Reshaping a minibinder for uridylate kinase

The target is uridylate kinase, the enzyme that phosphorylates UMP to UDP, from an unclassified member of the Bacteroidota.

Its sequence, which may be one domain of the protein, is: MKYNRVLIKISGEALGDNNENIAYKNILFFANEIKKVVDKKIKVGIVIGGGNIYRGNFVEKTNIQQIDGDYMGMLATMINSIAFKKVLENIGIKVKVLSSIEINKLFELCNHDKMQEYLDQNYVIILAGGTGNPCFTTDTTAALRAIEMKADVLLKATKVDGIYDSDPMKNKNAIKYNQITYQEAIEKNLKVMDLTAFAMCMENKVPIIVCNIFQENSILKILEGESLGTIVV

The starting design is an 85-residue minibinder: MTVRELRKEELIKRYRSLGFSKKEAEENAQEIVDILDEMVEKIVEKNGNLSEEKIRELKSIIFVMLLPVVRIKYDIKLANDKKKQ

A model of the two together, with the target as the first chain:
Amino acid sequence: MKYNRVLIKISGEALGDNNENIAYKNILFFANEIKKVVDKKIKVGIVIGGGNIYRGNFVEKTNIQQIDGDYMGMLATMINSIAFKKVLENIGIKVKVLSSIEINKLFELCNHDKMQEYLDQNYVIILAGGTGNPCFTTDTTAALRAIEMKADVLLKATKVDGIYDSDPMKNKNAIKYNQITYQEAIEKNLKVMDLTAFAMCMENKVPIIVCNIFQENSILKILEGESLGTIVV
Amino acid sequence: MTVRELRKEELIKRYRSLGFSKKEAEENAQEIVDILDEMVEKIVEKNGNLSEEKIRELKSIIFVMLLPVVRIKYDIKLANDKKKQ
């Protein structure tokens, strides 16, 4: 295996569809892809966004303006993590949910020692609740957790198959990068991740792979070394 | 009977109507109510000075946010039942 420890970032929107905030078929698809990776003895951490549950001006629509919307967003990631854990366990994967926000025995507080302990025991770890600091994005959470778990690679799961030199929907001659350096991405003003998350990965030498995970076997092929997206190194 | 007890009883009825046993329905409903209580507690701790009316509204909002977890348990059960049949 080219990569043996992976942090996978999945957007909350990827879990839902037009009919459901959380669609079982979408979670089951990702859970089966994770199982293929776990069956190869790869250590897996997962960060999931919350936009499918808590989006836009939800607090304003409900007239609860005293509630910190960023904390509601953190809870949304925890709810998605519960749903994902249940599906993963049902297909035979050992799973722990670790959180920056301690909620009794349901979510253990995340720290480096616990992450290493559960990964060594072959648990998939789901890292919920963001960083615990409302100023940070889900991309920044993924970068932080990848560094903490000593991931070989951060896999940013998207619906696009990589990073292009121009918008491929508007330019038929747009060319996908197979590989690009952190510096080249900055110089070309390419949108890989939010700036904070990108800077953390660059400083700590965490490779970033941007890929489309809605294709069967894409995650496993990438971790085996296939060039299916764009790698930033 | 408290609102919490009513929510739990409504969840139990929902799980039972979806084909869960009495024991499974009780366990699943308890899990949701416990999560709701704990999530509300954390929000209230952060946002001091919430009125009782606002706390009741918050509980309703987070309860709605948790309903996809209820649905996932059913979808899993349905999928497992099809595999056995």

The site is mostly helical. Target residues Y71, M72, L75, I79 and I82 form a hydrophobic strip leading to the positively charged K86, with loop residues such as I22, I53 and I103 alongside. The binder lays its second and third helices on this surface.

All structures and binding effects here are computed rather than measured, with each outcome reflecting how a structure prediction model judges the interface. Each variant changes the binder and is compared with the reference, the best design so far.

What does E38Y do on helix 2, where the glutamate rests against target I103 and N104? Predicted binding is about the same, so the starting design remains the reference. The tyrosine keeps I103 and trades N104 for L106, apparently gaining little from its ring.

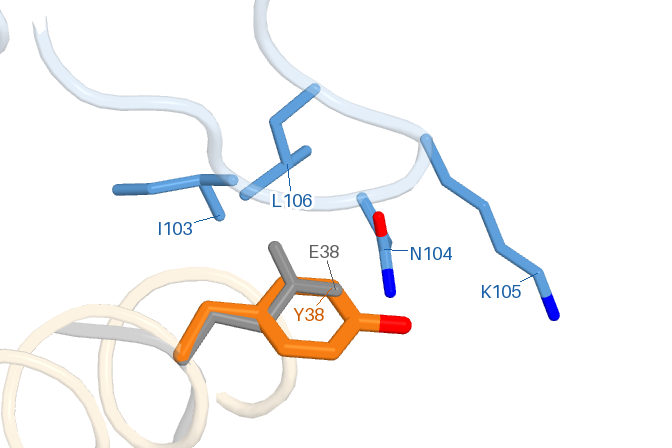
E38Y near target I103, N104 and L106, with the old side chain gray, the new one orange and target residues blue. The close-ups each come from a single predicted structure, whose polar contacts are dashed; a bond that most other predictions lack is treated as absent in the text.

How does N47M fare, replacing a helix 2 asparagine that touches target I67 and hydrogen bonds to the backbone of D68? The modelled interaction gets stronger, and this becomes the reference. Methionine lies against target D68, Y71 and M72, and binder I61 and I62 also reach M72. Better coverage of the hydrophobic strip probably outweighs the lost hydrogen bonding.

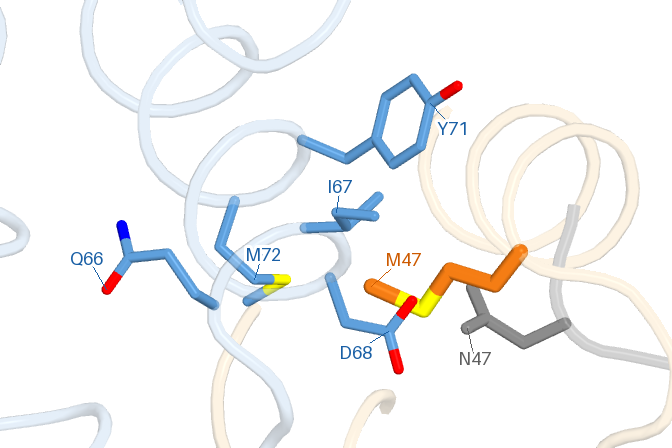
N47M beside target I67, D68, Y71 and M72.

What about K54F, at a helix 3 lysine that only grazes target T62, N63 and I64? It is expected to hurt and is dropped. The ring meets target I64 and I67, but binder M47 loses M72, so a gain at the edge may cost more valuable packing.

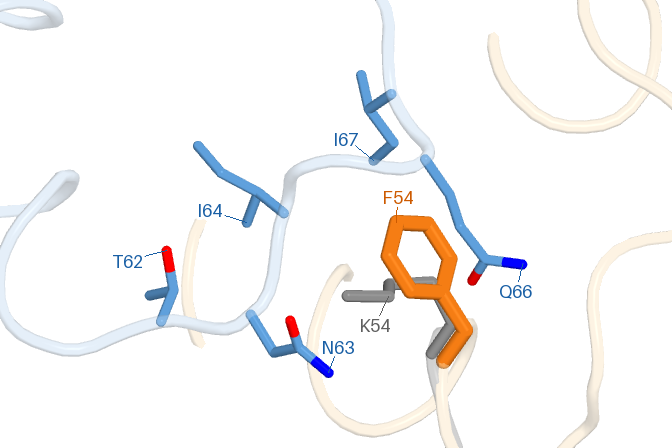
K54F near target T62, N63, I64 and I67.

Farther along helix 3, I76 nestles among target Y24, K86, V87 and N90. What happens with I76Q? This is a far poorer predicted binder, which the model cannot place reliably. With no trustworthy contacts to read, one can only infer that a polar amide substitutes badly for a hydrophobic side chain here.

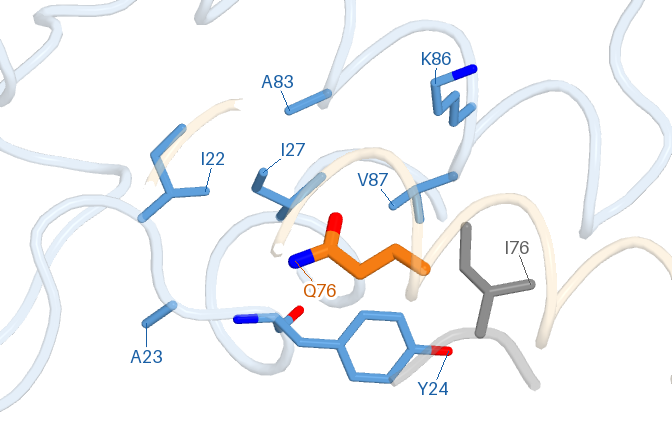
I76Q laid onto the earlier design's pose, near target Y24, K86 and V87.

Does E57R matter, given that this helix 3 glutamate merely brushes target T62? The modelled interaction gets much weaker. Arginine finds no lasting partner, and binder E38, M39 and M47 each lose a contact. The charge reversal may shift the binder, but local contacts do not explain so large an effect.

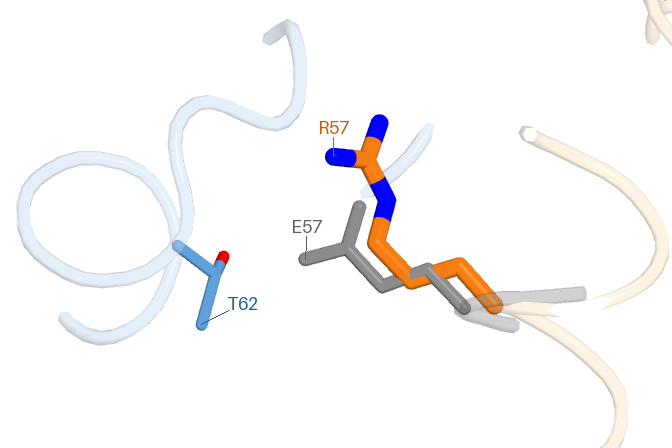
E57R beside target T62.

Binder K73, on helix 3, sits against another lysine, target K86. What follows from K73D? It is expected to help greatly, and joins N47M in the reference. The aspartate forms a salt bridge with K86, and turning repulsion into attraction is the likely reason. Binder K46 also gains contact with target I101 and a hydrogen bond to the backbone of G132.

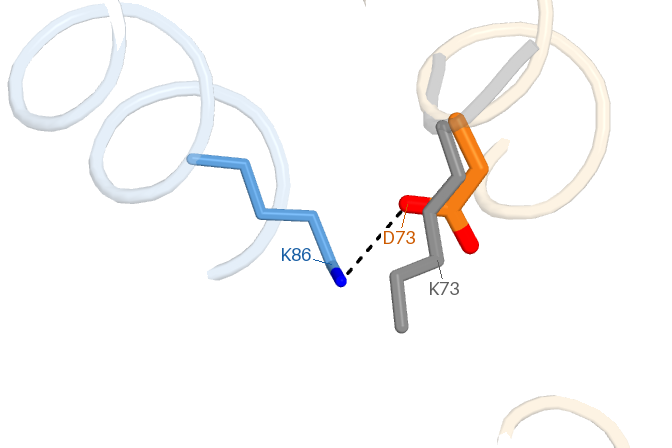
K73D beside target K86.

How about E38V/I62G, where E38 touches target I103 and I62, on helix 3, covers M72 and L75? The pair gives a poorer predicted binder and is not kept. Valine still meets I103, while glycine hardly reaches L75. Glycine removes packing and tends to destabilize helices, making it the likelier cause, though the changes are not separated.

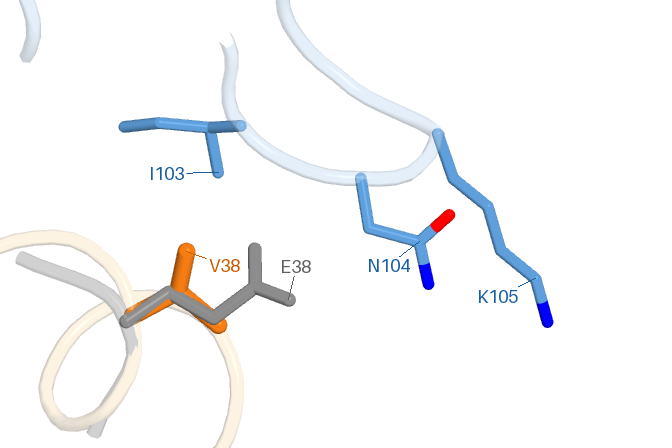
E38V near target I103, N104 and K105.

Midway along helix 3, M65 reaches among target I53, M72, L75, A76 and I79. What is the effect of M65V? Predicted binding falls sharply, and no dependable bound arrangement emerges. Valine is hydrophobic too, but being short and branched, it probably cannot fill the same space.

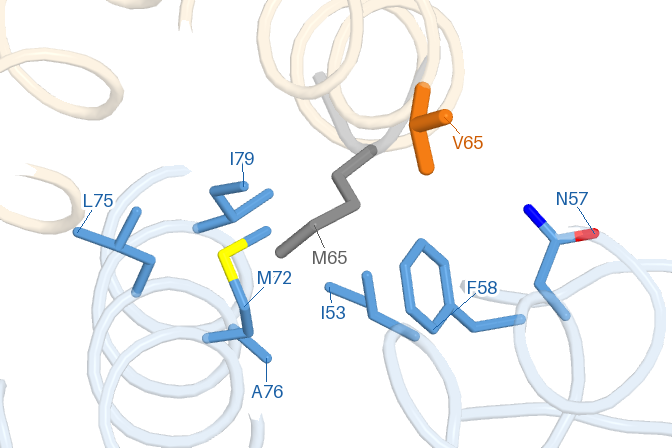
M65V laid onto the earlier design's pose, near target I53, M72, L75, A76 and I79.

What comes of E38A/K46L on helix 2? E38 touches target I103, while K46 lies on Y71 and I101 and hydrogen bonds to the backbone of G132. The modelled interaction gets stronger, and both changes enter the reference. Alanine meets target L106, leucine keeps Y71 and I101, and binder K42 regains a hydrogen bond to the backbone of E102. Leucine plausibly suits its nonpolar neighbors and alanine favors a helix, but neither can take the credit alone.

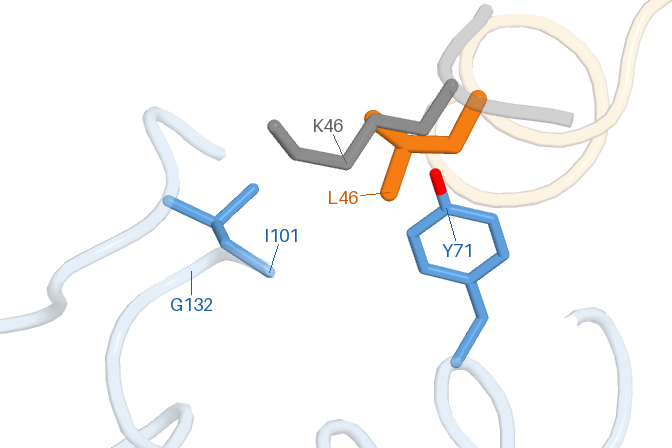
K46L near target Y71, I101 and G132.

And L46K/D75Q? L46 contacts target Y71 and I101, and D75, on helix 3, touches Y24 close to the like-charged E20. Together the changes are expected to hurt, so the reference stands. Glutamine keeps Y24 without the repulsion, but the restored lysine holds only Y71. That fits a preference for leucine at 46, without ruling out a cost from D75Q.

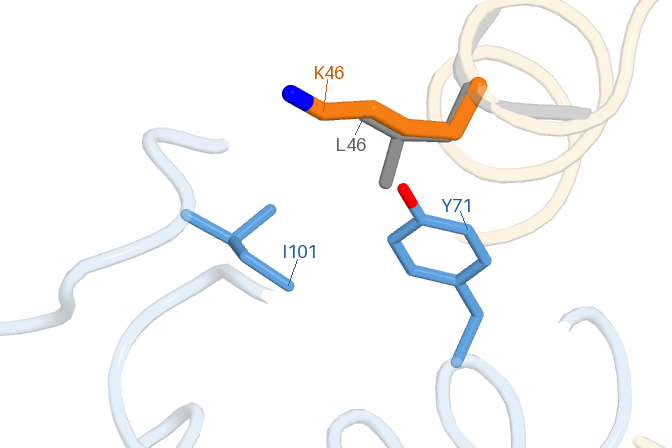
L46K beside target Y71 and I101.

What does M65K do to a position now surrounded by target I53, Y54, L75, A76 and I79? It makes a much poorer predicted binder. Of these, lysine retains only I53, hydrogen bonding to its backbone. It has the length, but its charge is probably unwelcome in so hydrophobic a pocket.

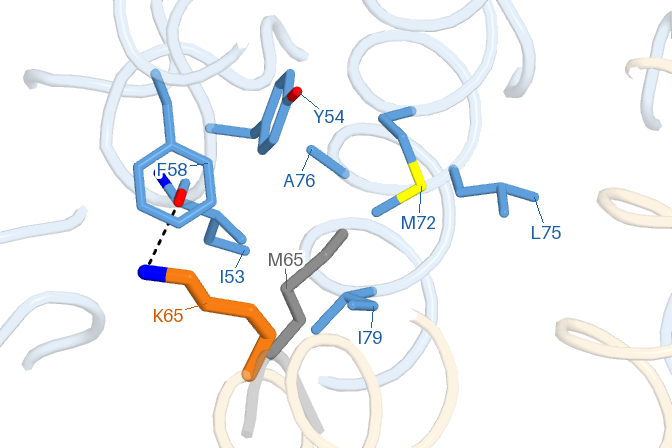
M65K among target I53, Y54, L75, A76 and I79.

How does I76K fare, where the isoleucine now touches target K86, V87 and N90? The modelled interaction weakens greatly. Lysine reaches target Y24, K86 and N90, but loses V87 and brings a positive charge next to K86. Taken with I76Q, this suggests a need for a nonpolar side chain.

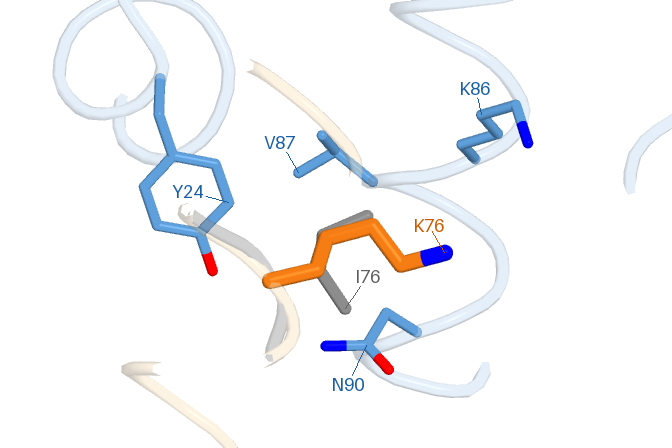
I76K among target Y24, K86, V87 and N90.

Binder L66 leans on target I79 from helix 3. What happens with L66P? It is expected to hurt badly. Proline still touches I79, but neighboring M65 no longer does. Lacking the backbone NH needed for helical hydrogen bonding, proline likely distorts this central stretch.

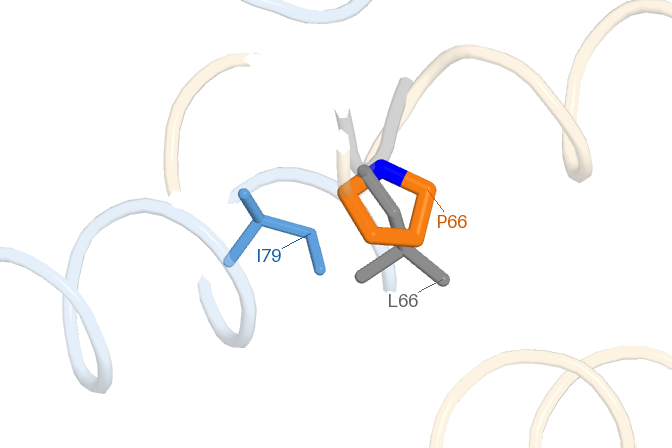
L66P beside target I79.

What of P68L, which removes a helix 3 proline resting on target I22? This too is a far poorer predicted binder. Leucine adds target N21 and I53, yet binder I43, M47 and L58 all lose M72. The proline may set a helix shape that lets the rest of the interface settle.

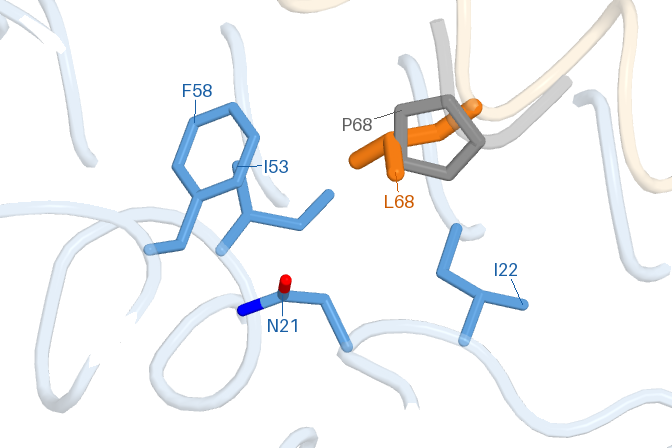
P68L near target N21, I22 and I53.

Where does K54V/M65I lead, with K54 skimming target T62, N63 and I64, and M65 filling its pocket? The modelled interaction gets weaker. Valine picks up target I67, while isoleucine touches I53, F58 and I79 but misses Y54, L75 and A76. A poor fit for a branched residue would agree with M65V, although K54V may contribute.

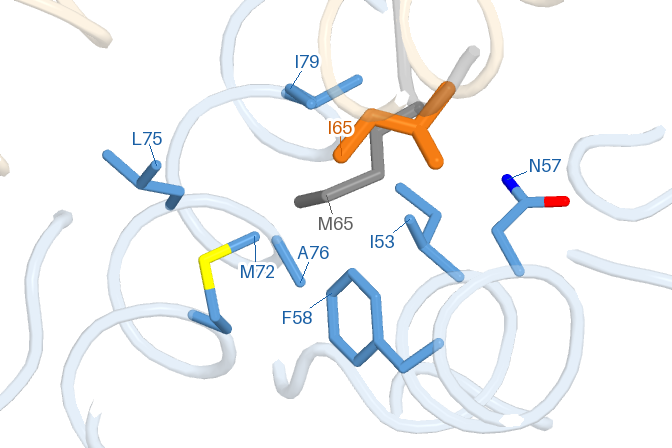
M65I among target I53, F58, L75, A76 and I79.

What about D73N/D75H, which replaces the aspartate paired with target K86 and the one on Y24 near E20? Predicted binding is essentially unchanged, and the reference stays. Asparagine hydrogen bonds to K86, and histidine keeps Y24 without the charge clash. A neutral partner for K86 may suffice, or the two changes may offset each other.

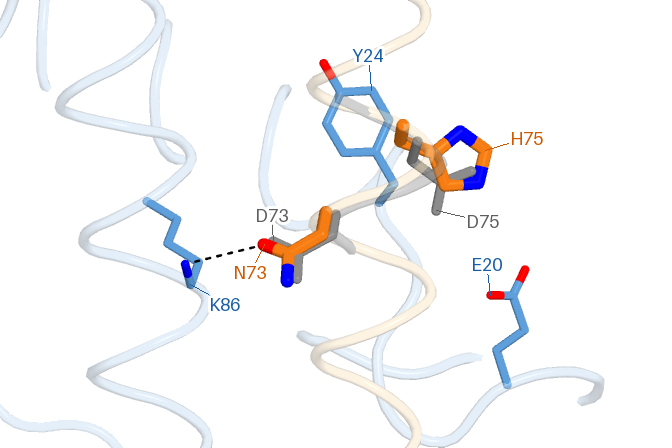
D73N/D75H near target E20, Y24 and K86.

On helix 2, K42 lies across target I101 and I103 and hydrogen bonds to the backbone of E102. What does K42D do? It is expected to hurt severely. Aspartate still touches both isoleucines, but the hydrogen bond moves to the backbone of I103, and binder I43 and M47 lose M72. The short, acidic side chain may pull the helix out of position.

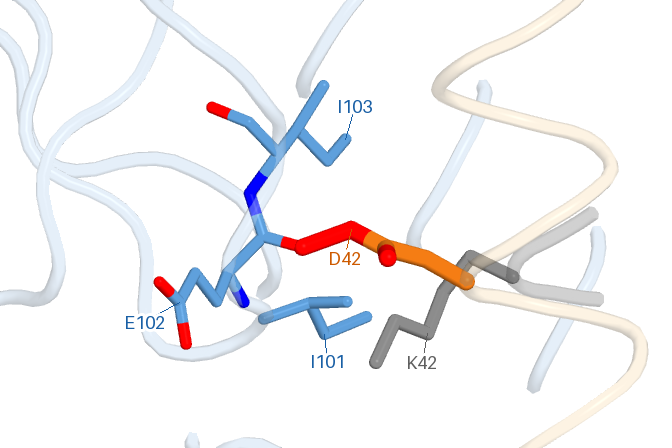
K42D beside target I101, E102 and I103.

How does R71D fare, given the salt bridge between this helix 3 arginine and target E20? The modelled interaction is about as strong as before, and the change is not kept. Aspartate has no persistent target contact, so the bridge seems to contribute little, as is common for ion pairs exposed to water.

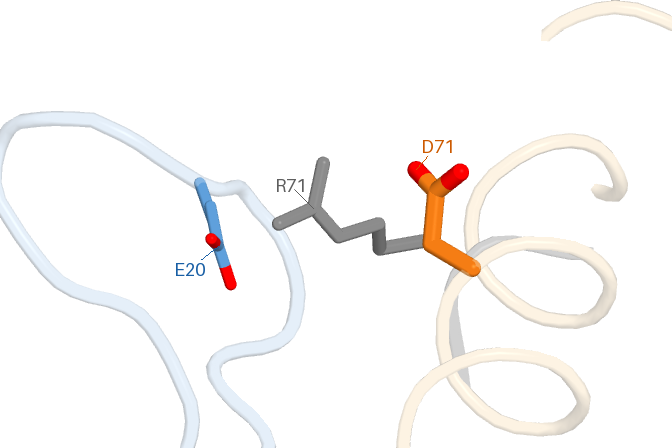
R71D near target E20.

The best design overall is E38A/K46L/N47M/K73D, a far better predicted binder than the start, with a confidently modelled interface.

Its sequence is: MTVRELRKEELIKRYRSLGFSKKEAEENAQEIVDILDAMVEKIVELMGNLSEEKIRELKSIIFVMLLPVVRIDYDIKLANDKKKQ

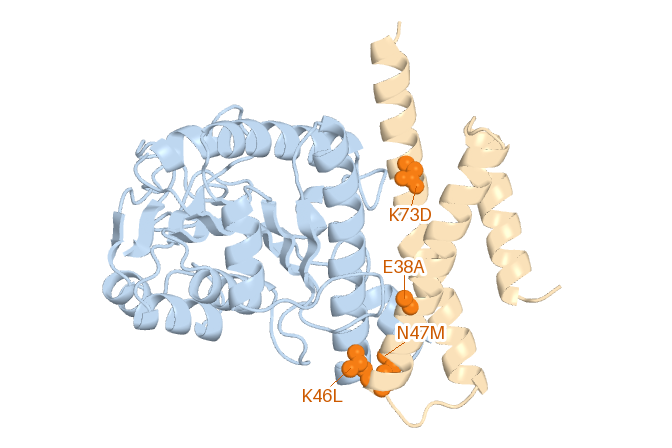
The final complex, with the target pale blue, the binder pale orange and the changed side chains A38, L46, M47 and D73 as orange spheres.

The predictions favor a binder that covers the target's hydrophobic strip with well-fitted nonpolar side chains. That means methionine at binder position 65 reaching toward target I53, L75 and I79, methionine at 47 against Y71 and M72, and isoleucine at 76 beside V87. Leucine at 46, alanine at 38 and isoleucine at 62 also appear suitable, though only paired changes support them. Among polar positions, the predictions favor lysine at 42 against the target loop around E102, and aspartate, or perhaps asparagine, at 73 facing target K86. The salt bridge from binder R71 looks dispensable.

They argue against positive charge near target K86, polar residues at binder position 76, branched or charged residues at 65, and arginine at 57. They also disfavor adding a proline at 66 or swapping the one at 68 for leucine. Extra contacts at the rim, as with K54F and P68L, bring no predicted benefit when packing on target M72 is lost along the way.